Fitting a minibinder to an Actinomycetota glutaredoxin domain

A site built largely from loops, with aromatic rings and a cysteine set among polar and charged groups, poses a mixed chemical problem. A binder has to cover the nonpolar surface while finding partners for the polar atoms it takes out of water. Here the site belonged to a glutaredoxin domain-containing protein from Actinomycetota, and the starting design was a 92-residue minibinder.

Target sequence: MAARSDVSQDVATDNQLIMYSTPWCGYCRRLKSQMDRAGIPYTEIDITDDPESTAFVESVNGGNQTVPTVRLPDGRALTNPTLPQLTAALAATS

Starting binder sequence: ENNEEIYYEIPPYYDEDYGPRMIIQIITKYFSYVAIYKDGKFRYYRAEIDYIKETMTPKRFKSEKDFKKKTPKNVLKLILKNIEEFKKKYLQ

Backbone model:
């Protein structure tokens, strides 16, 4: 009985790691390759034509659609983290 | 404004990982200029490159006219050339 939407969404989806990127971003490909090699699971979202993702990225980058940007399971965001920064942040959340 | 120092011309490539699309990209000292073909249409972007933070900040041009107006002539010439080669090879 969801009223829709408002459910907290746990949707919330889920609380997983999301990487925001574009297909032409070499720095994004590098971070993706690092996460793949380290076995870190994530969902990649191409912001090119996705207004909701673009809005999130802008909200955490001072109004700019800066990539790569990752969203941690707890909702915090990191812009182009190194792999050690990312793993430390993930350990702190989950 | 008419020319900008070009660092790389990346050959047009097909990107299946983000859905079928062809990407044409020219990288200069400050920007990456990109044309993407998907679903019968071209869309145009320019991304500011931060070489220290190693990030890119894209913005989409409002239209092809806006892209042509705001893009340095040497970059525009290369992107248009690559678009025509793509059309001949894949759309013709």
């Amino acid at each position: 009985m969801a009223a829709r939407s408002d459910v907290s969404q746990d949707v919330a989806t889920d609380n997983q790691l999301i990487m925001y990127s574009t297909p032409w971003c070499g720095y994004c490909r590098r971070l993706k390759s690092q996460m793949d090699r380290a076995g870190i699971p994530y969902t990649e979202i191409d912001i090119t034509d996705d207004p909701e993702s673009t809005a999130f990225v802008e909200s955490v980058n001072g109004g700019n659609q800066t990539v790569p940007t990752v969203r941690l399971p707890d909702g915090r965001a990191l812009t182009n983290p190194t792999l050690p920064q990312l793993t430390a942040a993930l350990a702190a959340t989950s | 404004e008419n020319n900008e120092e070009i660092y790389y011309e990346i050959p047009p490539y097909y990107d299946e990982d983000y859905g079928p699309r062809m990407i044409i990209q020219i990288i200069t000292k400050y920007f990456s200029y990109v044309a993407i073909y998907k679903d019968g249409k071209f869309r145009y972007y320019r991304a500011e490159i931060d070489y220290i933070k190693e990030t890119m900040t894209p913005k989409r041009f409002k239209s092809e006219k806006d892209f042509k107006k705001k893009t340095p002539k040497n970059v525009l010439k290369l992107i248009l050339k690559n678009i025509e080669e793509f059309k001949k090879k894949y759309l013709q």

Nothing was measured at the bench; every structure and outcome below was computed. Each candidate was made by mutating the current lead, the best binder up to that point.

The first candidate changed glutamine 25 to glutamate, aspartate 50 to glutamate, lysine 53 to aspartate and methionine 56 to valine. Gln25 had hydrogen-bonded to the backbone of target Trp24, Asp50 had grazed target Tyr27, and the Lys53 backbone had bonded to target Asn80. Met56 had rested against target Cys25 and paired backbones with target Val67. With these mutations made, the binder was predicted to bind far worse. No reliable pose emerged, leaving no contacts to interpret, though the added negative charge may have suited this partly acidic site poorly.

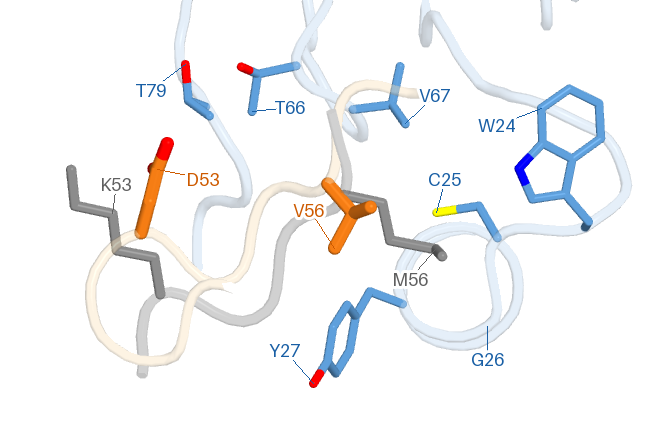
Methionine 56 to valine and lysine 53 to aspartate, overlaid on the earlier pose, with old side chains gray, new ones orange and target residues, including Cys25 and Val67, blue. Only one of the repeated predictions is pictured each time, with dashes for its possible hydrogen bonds; the discussion ignores those that don't recur across predictions.

The next candidate changed methionine 56 to glutamine and proline 58 to isoleucine, both in the binder's sixth strand, where they had touched target Cys25 and Gln65 respectively. The predicted effect on binding was positive, and this became the current lead. Gln56 kept the methionine's contacts, while Ile58 reached target Thr22, Trp24 and Val67 and formed a backbone hydrogen bond with target Gln65. Binder Arg21 lost its packing against target Pro23. Proline has no backbone NH, so replacing it plausibly extended the strand pairing while adding nonpolar contact, although the two mutations were not separated.

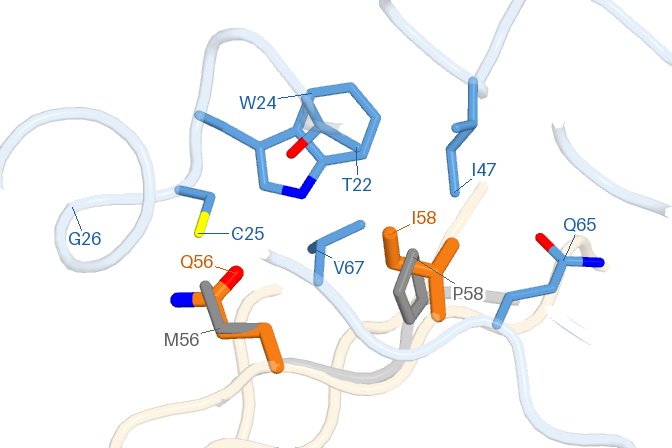
Methionine 56 to glutamine and proline 58 to isoleucine, with target Thr22, Trp24, Cys25, Gln65 and Val67.

Then came tyrosine 13 to phenylalanine, arginine 21 to leucine, isoleucine 36 to valine and lysine 38 to isoleucine. Tyr13 had skimmed target Pro23 and Trp24, Arg21 had formed a salt bridge with target Asp46, Ile36 had leaned on target Trp24, and Lys38 had lacked a steady partner. Next to the current lead, this variant bound worse in the model. Val36 still met target Trp24, and binder Tyr18 and Gln56 gained contact with target Pro23 and Tyr27 respectively, but the other new residues made no lasting contact. Removing two positive charges, one of them paired, may have been the cost.

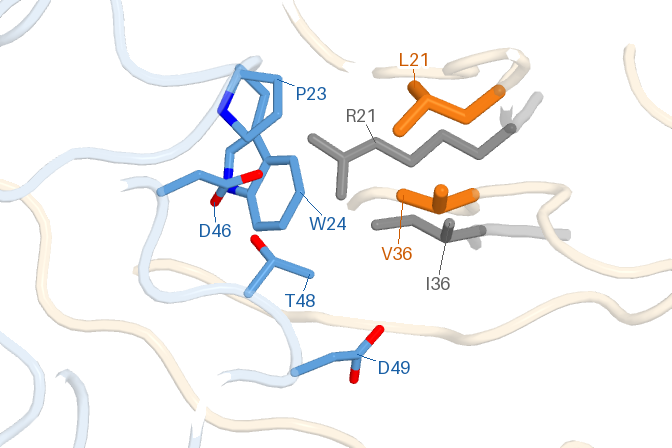
Arginine 21 to leucine and isoleucine 36 to valine, with target Pro23, Trp24 and Asp46.

Another candidate combined glutamate 9 to isoleucine, tyrosine 18 to lysine, isoleucine 36 to glutamate and asparagine 82 to aspartate. Tyr18, in a loop, had lain against target Asp46, and Ile36 against target Trp24; the other two had made no steady contact. Modeling suggested that the binder gained affinity, and all four mutations were carried into the current lead. Glu36 only brushed target Pro23, the other new residues held no contact, and binder Arg21 lost its bridge to target Asp46. These contacts did not explain the gain, but they suggested that this bridge was dispensable.

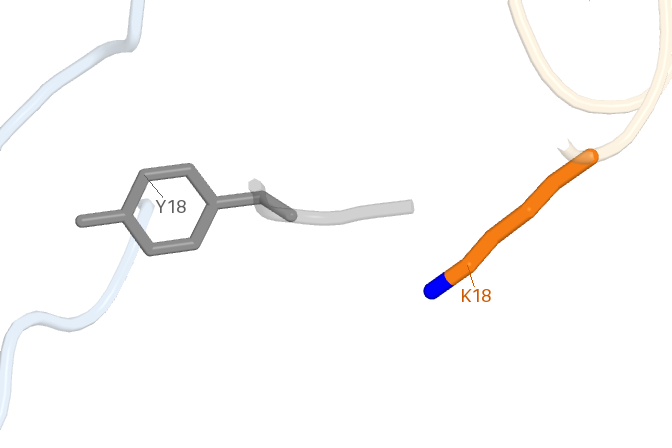
Tyrosine 18 to lysine, with the old binder overlaid on the new pose and no target residue close enough to draw.

Glutamine 25 to arginine, glutamate 36 to methionine, tyrosine 45 to lysine and glutamate 54 to isoleucine followed. Gln25 and Tyr45 had both contacted target Trp24, Tyr45 also reaching target Thr48, while Glu36 had sat near target Pro23. Glu54 had lain against target Tyr27, formed a salt bridge with target Arg30 and bonded through its backbone to target Asn80. The mutations left the predicted hold far looser, and the binder could not be placed with confidence. Disturbing the partners of the target's tryptophan and arginine together was a possible cause.

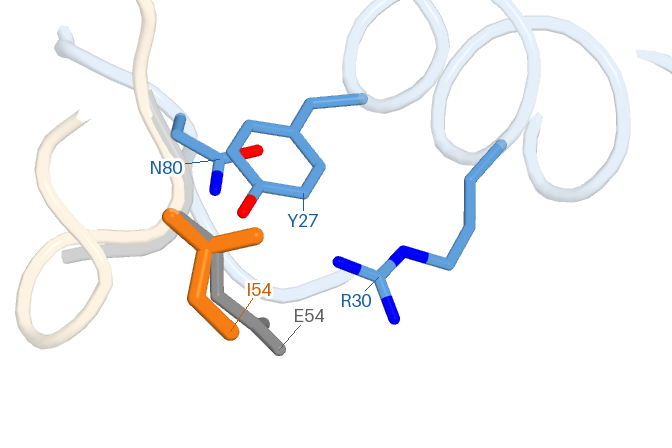
Glutamate 54 to isoleucine, with target Tyr27, Arg30 and Asn80.

In the sixth strand, glutamine 56 to alanine was paired with isoleucine 58 to leucine. Gln56 had covered target Cys25, and Ile58 had nestled among target Thr22, Trp24, Gln65 and Val67. With both changes, the binder was expected to bind about equally well, and the current lead stayed. Ala56 gave up the cysteine contact, and Leu58 traded target Val67 for target Ile47. Both backbone hydrogen bonds survived, suggesting that the pairing mattered more than the exact side-chain contacts.

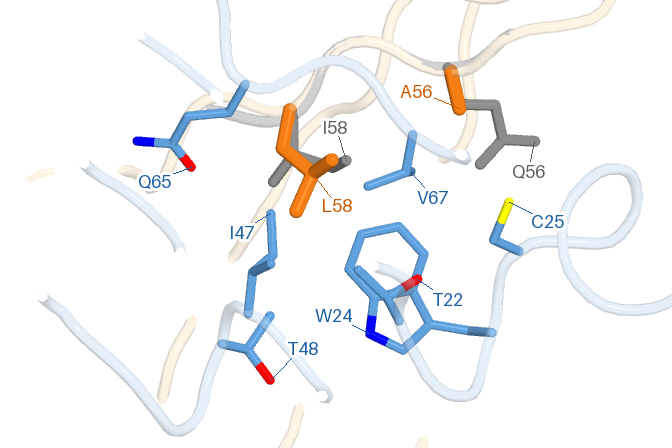
Isoleucine 58 to leucine and glutamine 56 to alanine, with target Trp24, Cys25, Ile47, Gln65 and Val67.

Tyrosine 37 to phenylalanine and phenylalanine 42 to tryptophan altered two strand residues that had no regular contact with the target. The computed effect was roughly neutral, and neither was kept. Binder Arg21 regained its bridge to target Asp46 without evident benefit. Neither new ring engaged the target, which probably explained the tolerance.

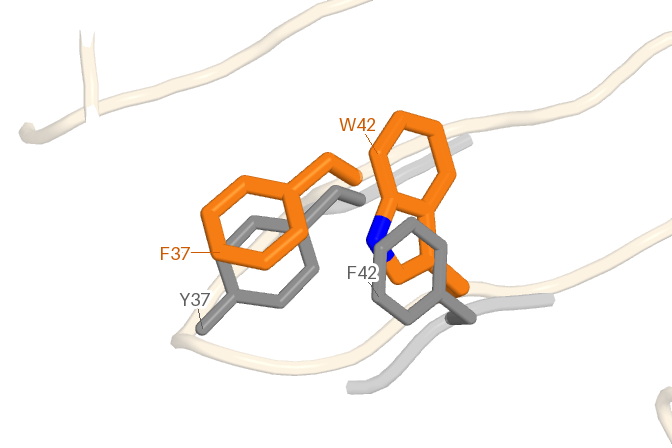
Tyrosine 37 to phenylalanine and phenylalanine 42 to tryptophan, with no target residue near enough to show.

The next set was isoleucine 49 to leucine, aspartate 50 to phenylalanine, threonine 55 to tryptophan and isoleucine 58 to tyrosine. The first two had grazed target Tyr27, Thr55 had met target Thr66, and Ile58 had sat between target Trp24 and Val67. Against the current lead, this variant was predicted to bind far worse. Trp55 added contacts with target Thr79 and Asn80, Tyr58 exchanged target Val67 for target Ile47, and binder Asp39 came close to target Asp49. The bulky rings may have shifted the fit and brought like charges together.

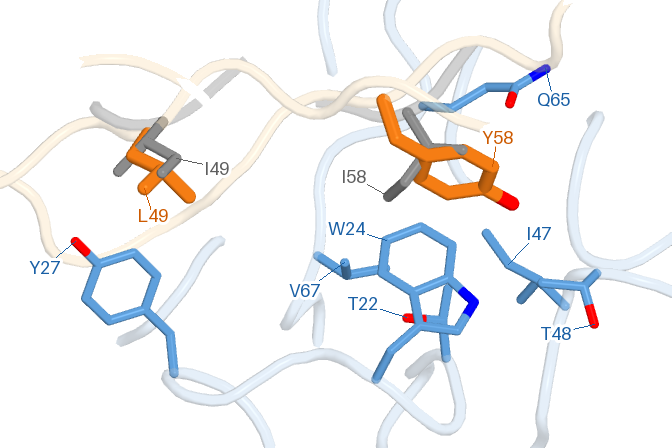
Isoleucine 58 to tyrosine and isoleucine 49 to leucine, with target Trp24, Tyr27, Ile47 and Val67.

Glutamine 25 to isoleucine came with glutamate 36 to tyrosine. Gln25 had both touched target Trp24 and bonded to its backbone, whereas Glu36 had hardly reached target Pro23. Modeling indicated that the binder lost affinity. Both new side chains lay against the target tryptophan, but the hydrogen bond was gone, as was a salt bridge that the current lead made between binder Lys38 and target Asp49. Nonpolar contact apparently did not repay those polar losses.

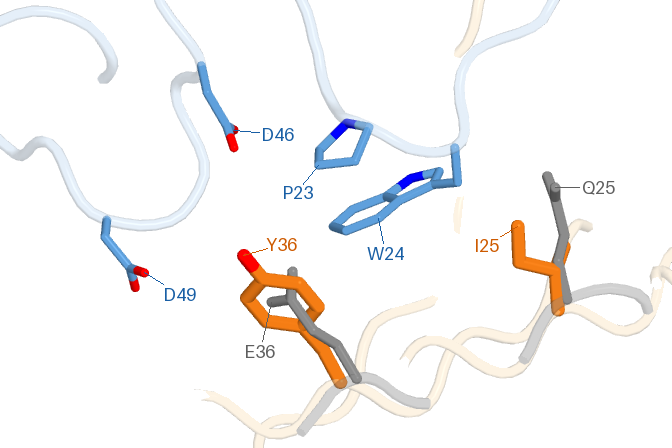
Glutamate 36 to tyrosine and glutamine 25 to isoleucine, with target Pro23, Trp24 and Asp49.

Aspartate 50 to serine and glutamate 54 to glutamine removed two charges near target Tyr27, including the partner of target Arg30. They left the modeled hold about as it was, and were not carried forward. Ser50 stayed marginal, while Gln54 kept the contacts with target Tyr27 and Asn80 and hydrogen-bonded to the arginine. A neutral side chain of the same reach seemed able to stand in for the salt bridge.

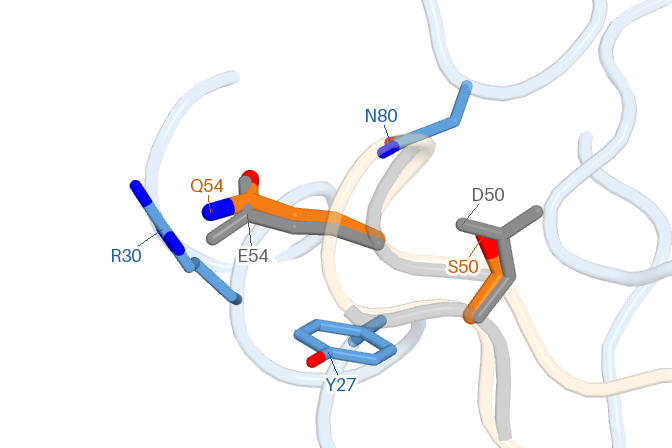
Glutamate 54 to glutamine and aspartate 50 to serine, with target Tyr27, Arg30 and Asn80.

Another candidate carried valine 34 to tyrosine, tyrosine 45 to methionine, glutamate 54 to asparagine and glutamine 56 to leucine. Val34 and Tyr45 had bordered target Trp24, Glu54 had paired with target Arg30, and Gln56 had touched target Cys25. So mutated, the binder was predicted to bind worse. Tyr34 and Met45 kept their predecessors' contacts, and Leu56 added target Trp24 and Tyr27. However, Asn54 missed the arginine, probably being too short, and binder Lys38 and Ile58 lost target Asp49 and Val67 respectively. Any of these losses could have contributed.

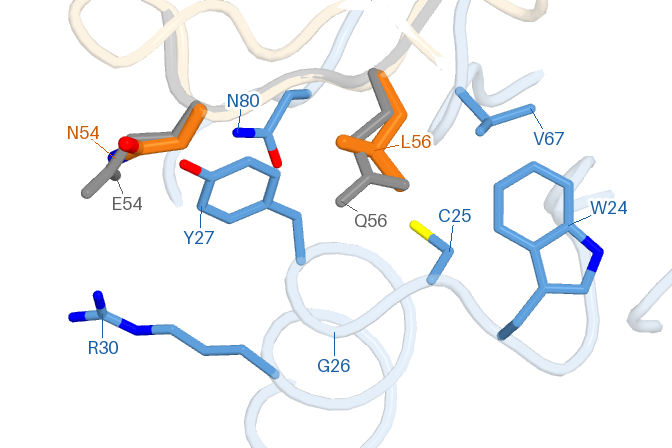
Glutamine 56 to leucine and glutamate 54 to asparagine, with target Trp24, Cys25, Tyr27 and Arg30.

Next were glutamate 36 to methionine, glutamate 54 to glutamine, glutamine 56 to methionine and isoleucine 58 to proline. In that order, the old residues had grazed target Pro23, bridged to target Arg30, covered target Cys25 and paired backbones with target Gln65. The predicted effect was negative. Met36 skimmed target Thr48, Gln54 bonded to the arginine, and Met56 added target Tyr27. Pro58 touched only target Gln65 and made no backbone bond, which again pointed to proline as the likely liability.

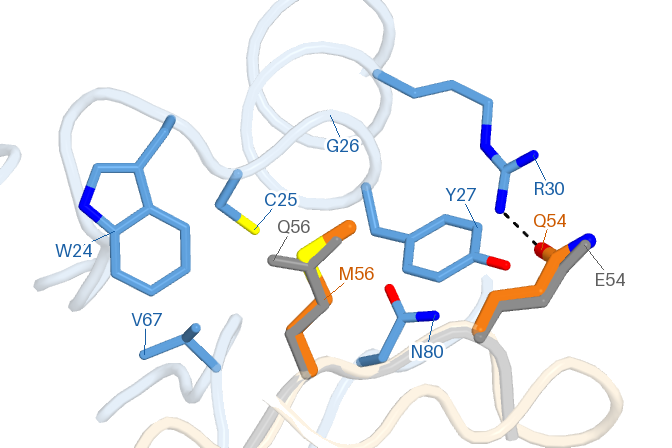
Glutamine 56 to methionine and glutamate 54 to glutamine, with target Cys25, Tyr27 and Arg30.

Arginine 21 to glutamine, glutamate 36 to tryptophan, isoleucine 49 to valine and glutamine 56 to alanine were tried together. Arg21 and Glu36 had lightly touched target Pro23, Ile49 had skimmed target Tyr27, and Gln56 had rested on target Cys25. Compared with the current lead, the variant bound worse in the prediction. Trp36 spread over target Pro23, Trp24 and Thr48, and Val49 settled against target Tyr27. Gln21 made no steady contact, and Ala56 lost the cysteine, a loss tolerated earlier. The contacts offered no clear explanation.

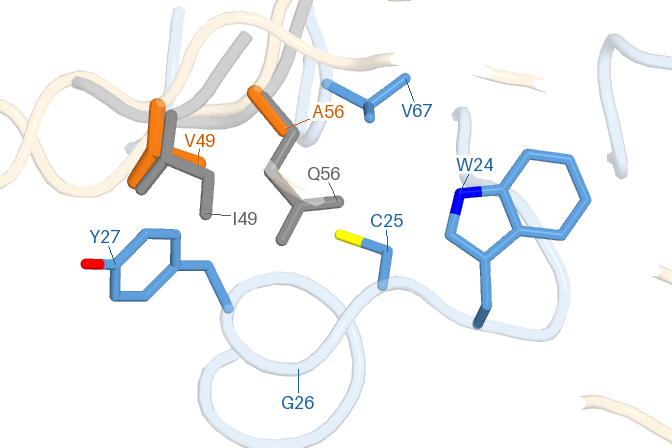
Glutamine 56 to alanine and isoleucine 49 to valine, with target Cys25, Tyr27 and Val67.

The following candidate changed isoleucine 23 to valine, valine 34 to glutamate, alanine 47 to glycine and glutamate 54 to glutamine. Ile23 had covered target Pro23 and Trp24, Val34 and, faintly, Ala47 had met the same tryptophan, and Glu54 had engaged target Arg30. Modeling pointed to a loss of affinity. Gln54 still bonded to the arginine, but Val23 lost the proline, Gly47 fell out of contact, and binder Gln56 and Ile58 no longer packed against target Cys25 and Val67. Thinner packing and the charge of Glu34 against the target's indole ring were plausible causes.

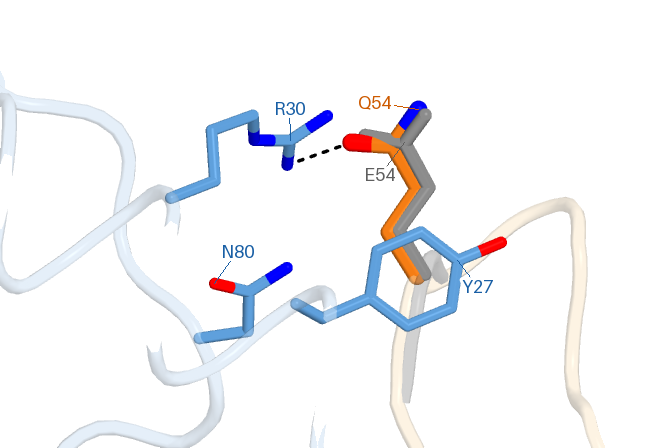
Glutamate 54 to glutamine, with target Tyr27, Arg30 and Asn80.

Arginine 21 to asparagine, alanine 47 to lysine, glutamate 54 to lysine and glutamine 56 to threonine came next. Arg21 and Ala47 had brushed target Pro23 and Trp24 respectively, while Glu54 and Gln56 had contacted target Arg30 and Cys25. These mutations left the computed hold much looser. Lys54 set a positive charge beside the target arginine, and Thr56 kept only its backbone bond. Lys47 bonded to the backbone of target Pro23, while binder Gln25 lost its hydrogen bond to target Trp24, and binder Val34 and Tyr45 their packing on it. Repulsion and crowding around the tryptophan probably both contributed.

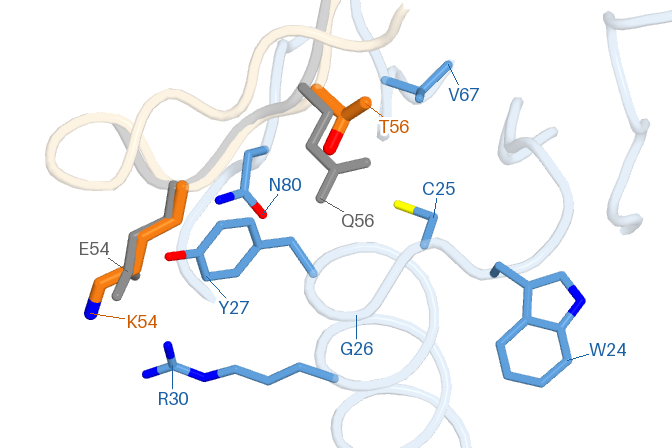
Glutamine 56 to threonine and glutamate 54 to lysine, with target Trp24, Cys25, Arg30 and Val67.

A further candidate joined tyrosine 45 to glutamate, aspartate 50 to arginine, glutamate 54 to asparagine and threonine 55 to valine. Tyr45 had spanned target Trp24 and Thr48, Asp50 had grazed target Tyr27, Glu54 had held target Arg30, and Thr55 had met target Thr66. Given these changes, the binder was expected to bind far worse. Val55 added target Val67 and Asn80, and Arg50 stayed peripheral. Asn54 bonded to target Tyr27 but missed the arginine, Glu45 lost target Thr48, and binder Ile58 lost target Thr22. Those losses, with a carboxylate against the tryptophan, likely outweighed the gains.

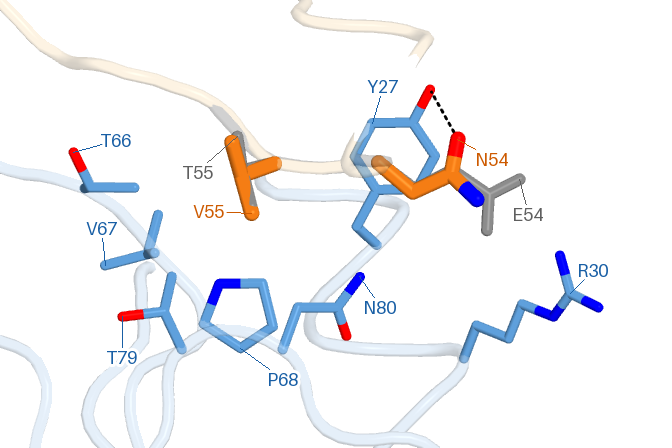
Threonine 55 to valine and glutamate 54 to asparagine, with target Tyr27, Arg30, Thr66 and Asn80.

Tyrosine 45 to isoleucine was combined with alanine 47 to arginine, tyrosine 51 to tryptophan and glutamate 54 to threonine. Tyr45 and, marginally, Ala47 had touched target Trp24, Tyr51 had skimmed target Tyr27 from a loop, and Glu54 had bridged to target Arg30. The modeled effect was strongly negative. Trp51 remained marginal, and Thr54 gained a bond to target Asn80 but lost the arginine. Arg47 bonded to the backbone of target Pro23, while binder Ile45 and Val34 were left off the tryptophan. As with lysine, a long side chain at position 47 may have pried that packing apart.

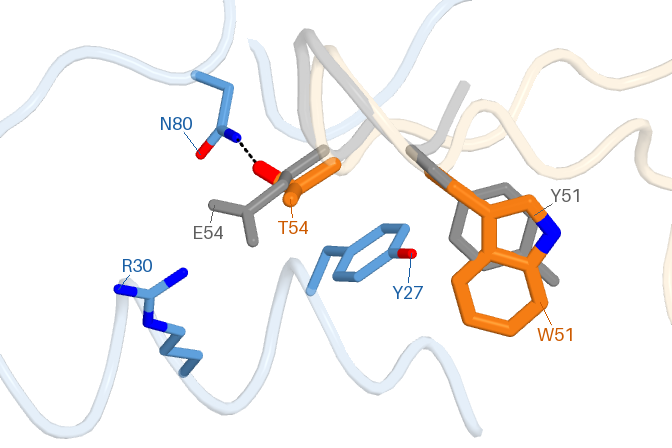
Glutamate 54 to threonine and tyrosine 51 to tryptophan, with target Tyr27, Arg30 and Asn80.

The best design overall was the fourth candidate, which had a confidently modeled interface and was predicted to bind better than the start. It carried methionine 56 to glutamine and proline 58 to isoleucine, together with glutamate 9 to isoleucine, tyrosine 18 to lysine, isoleucine 36 to glutamate and asparagine 82 to aspartate.

Final binder sequence: ENNEEIYYIIPPYYDEDKGPRMIIQIITKYFSYVAEYKDGKFRYYRAEIDYIKETQTIKRFKSEKDFKKKTPKNVLKLILKDIEEFKKKYLQ

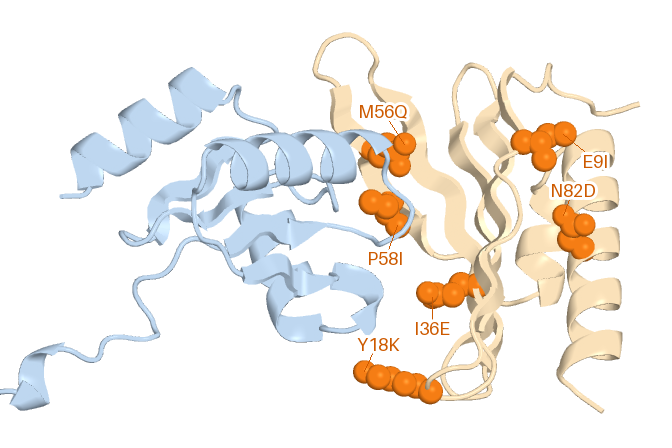
The final complex, with the target pale blue, the binder pale orange and side chains that differ from the start as orange spheres.

The predictions favored a binder strand that paired its backbone with target Val67 and Gln65 through positions 56 and 58. Position 58 did best with isoleucine or leucine, and position 56 accepted glutamine or alanine. Around target Trp24, they favored uncharged packing from binder Ile23, Val34 and Tyr45, a small Ala47, and a hydrogen bond from binder Gln25. Binder position 54 suited glutamate or glutamine, long enough to bond to target Arg30 while lying against target Tyr27, and binder Lys38 supplied a positive partner for target Asp49.

The predictions disfavored candidates with proline at binder position 58, large aromatics at 55 and 58, charges at 25, 34 or 45, long basic residues at 47, or a short, nonpolar or positive residue at 54. These mutations came in groups, so each preference remained an inference. Across the candidates, extra contacts did not improve predicted binding when they came at the expense of the strand pairing, the tryptophan packing or the arginine's partner.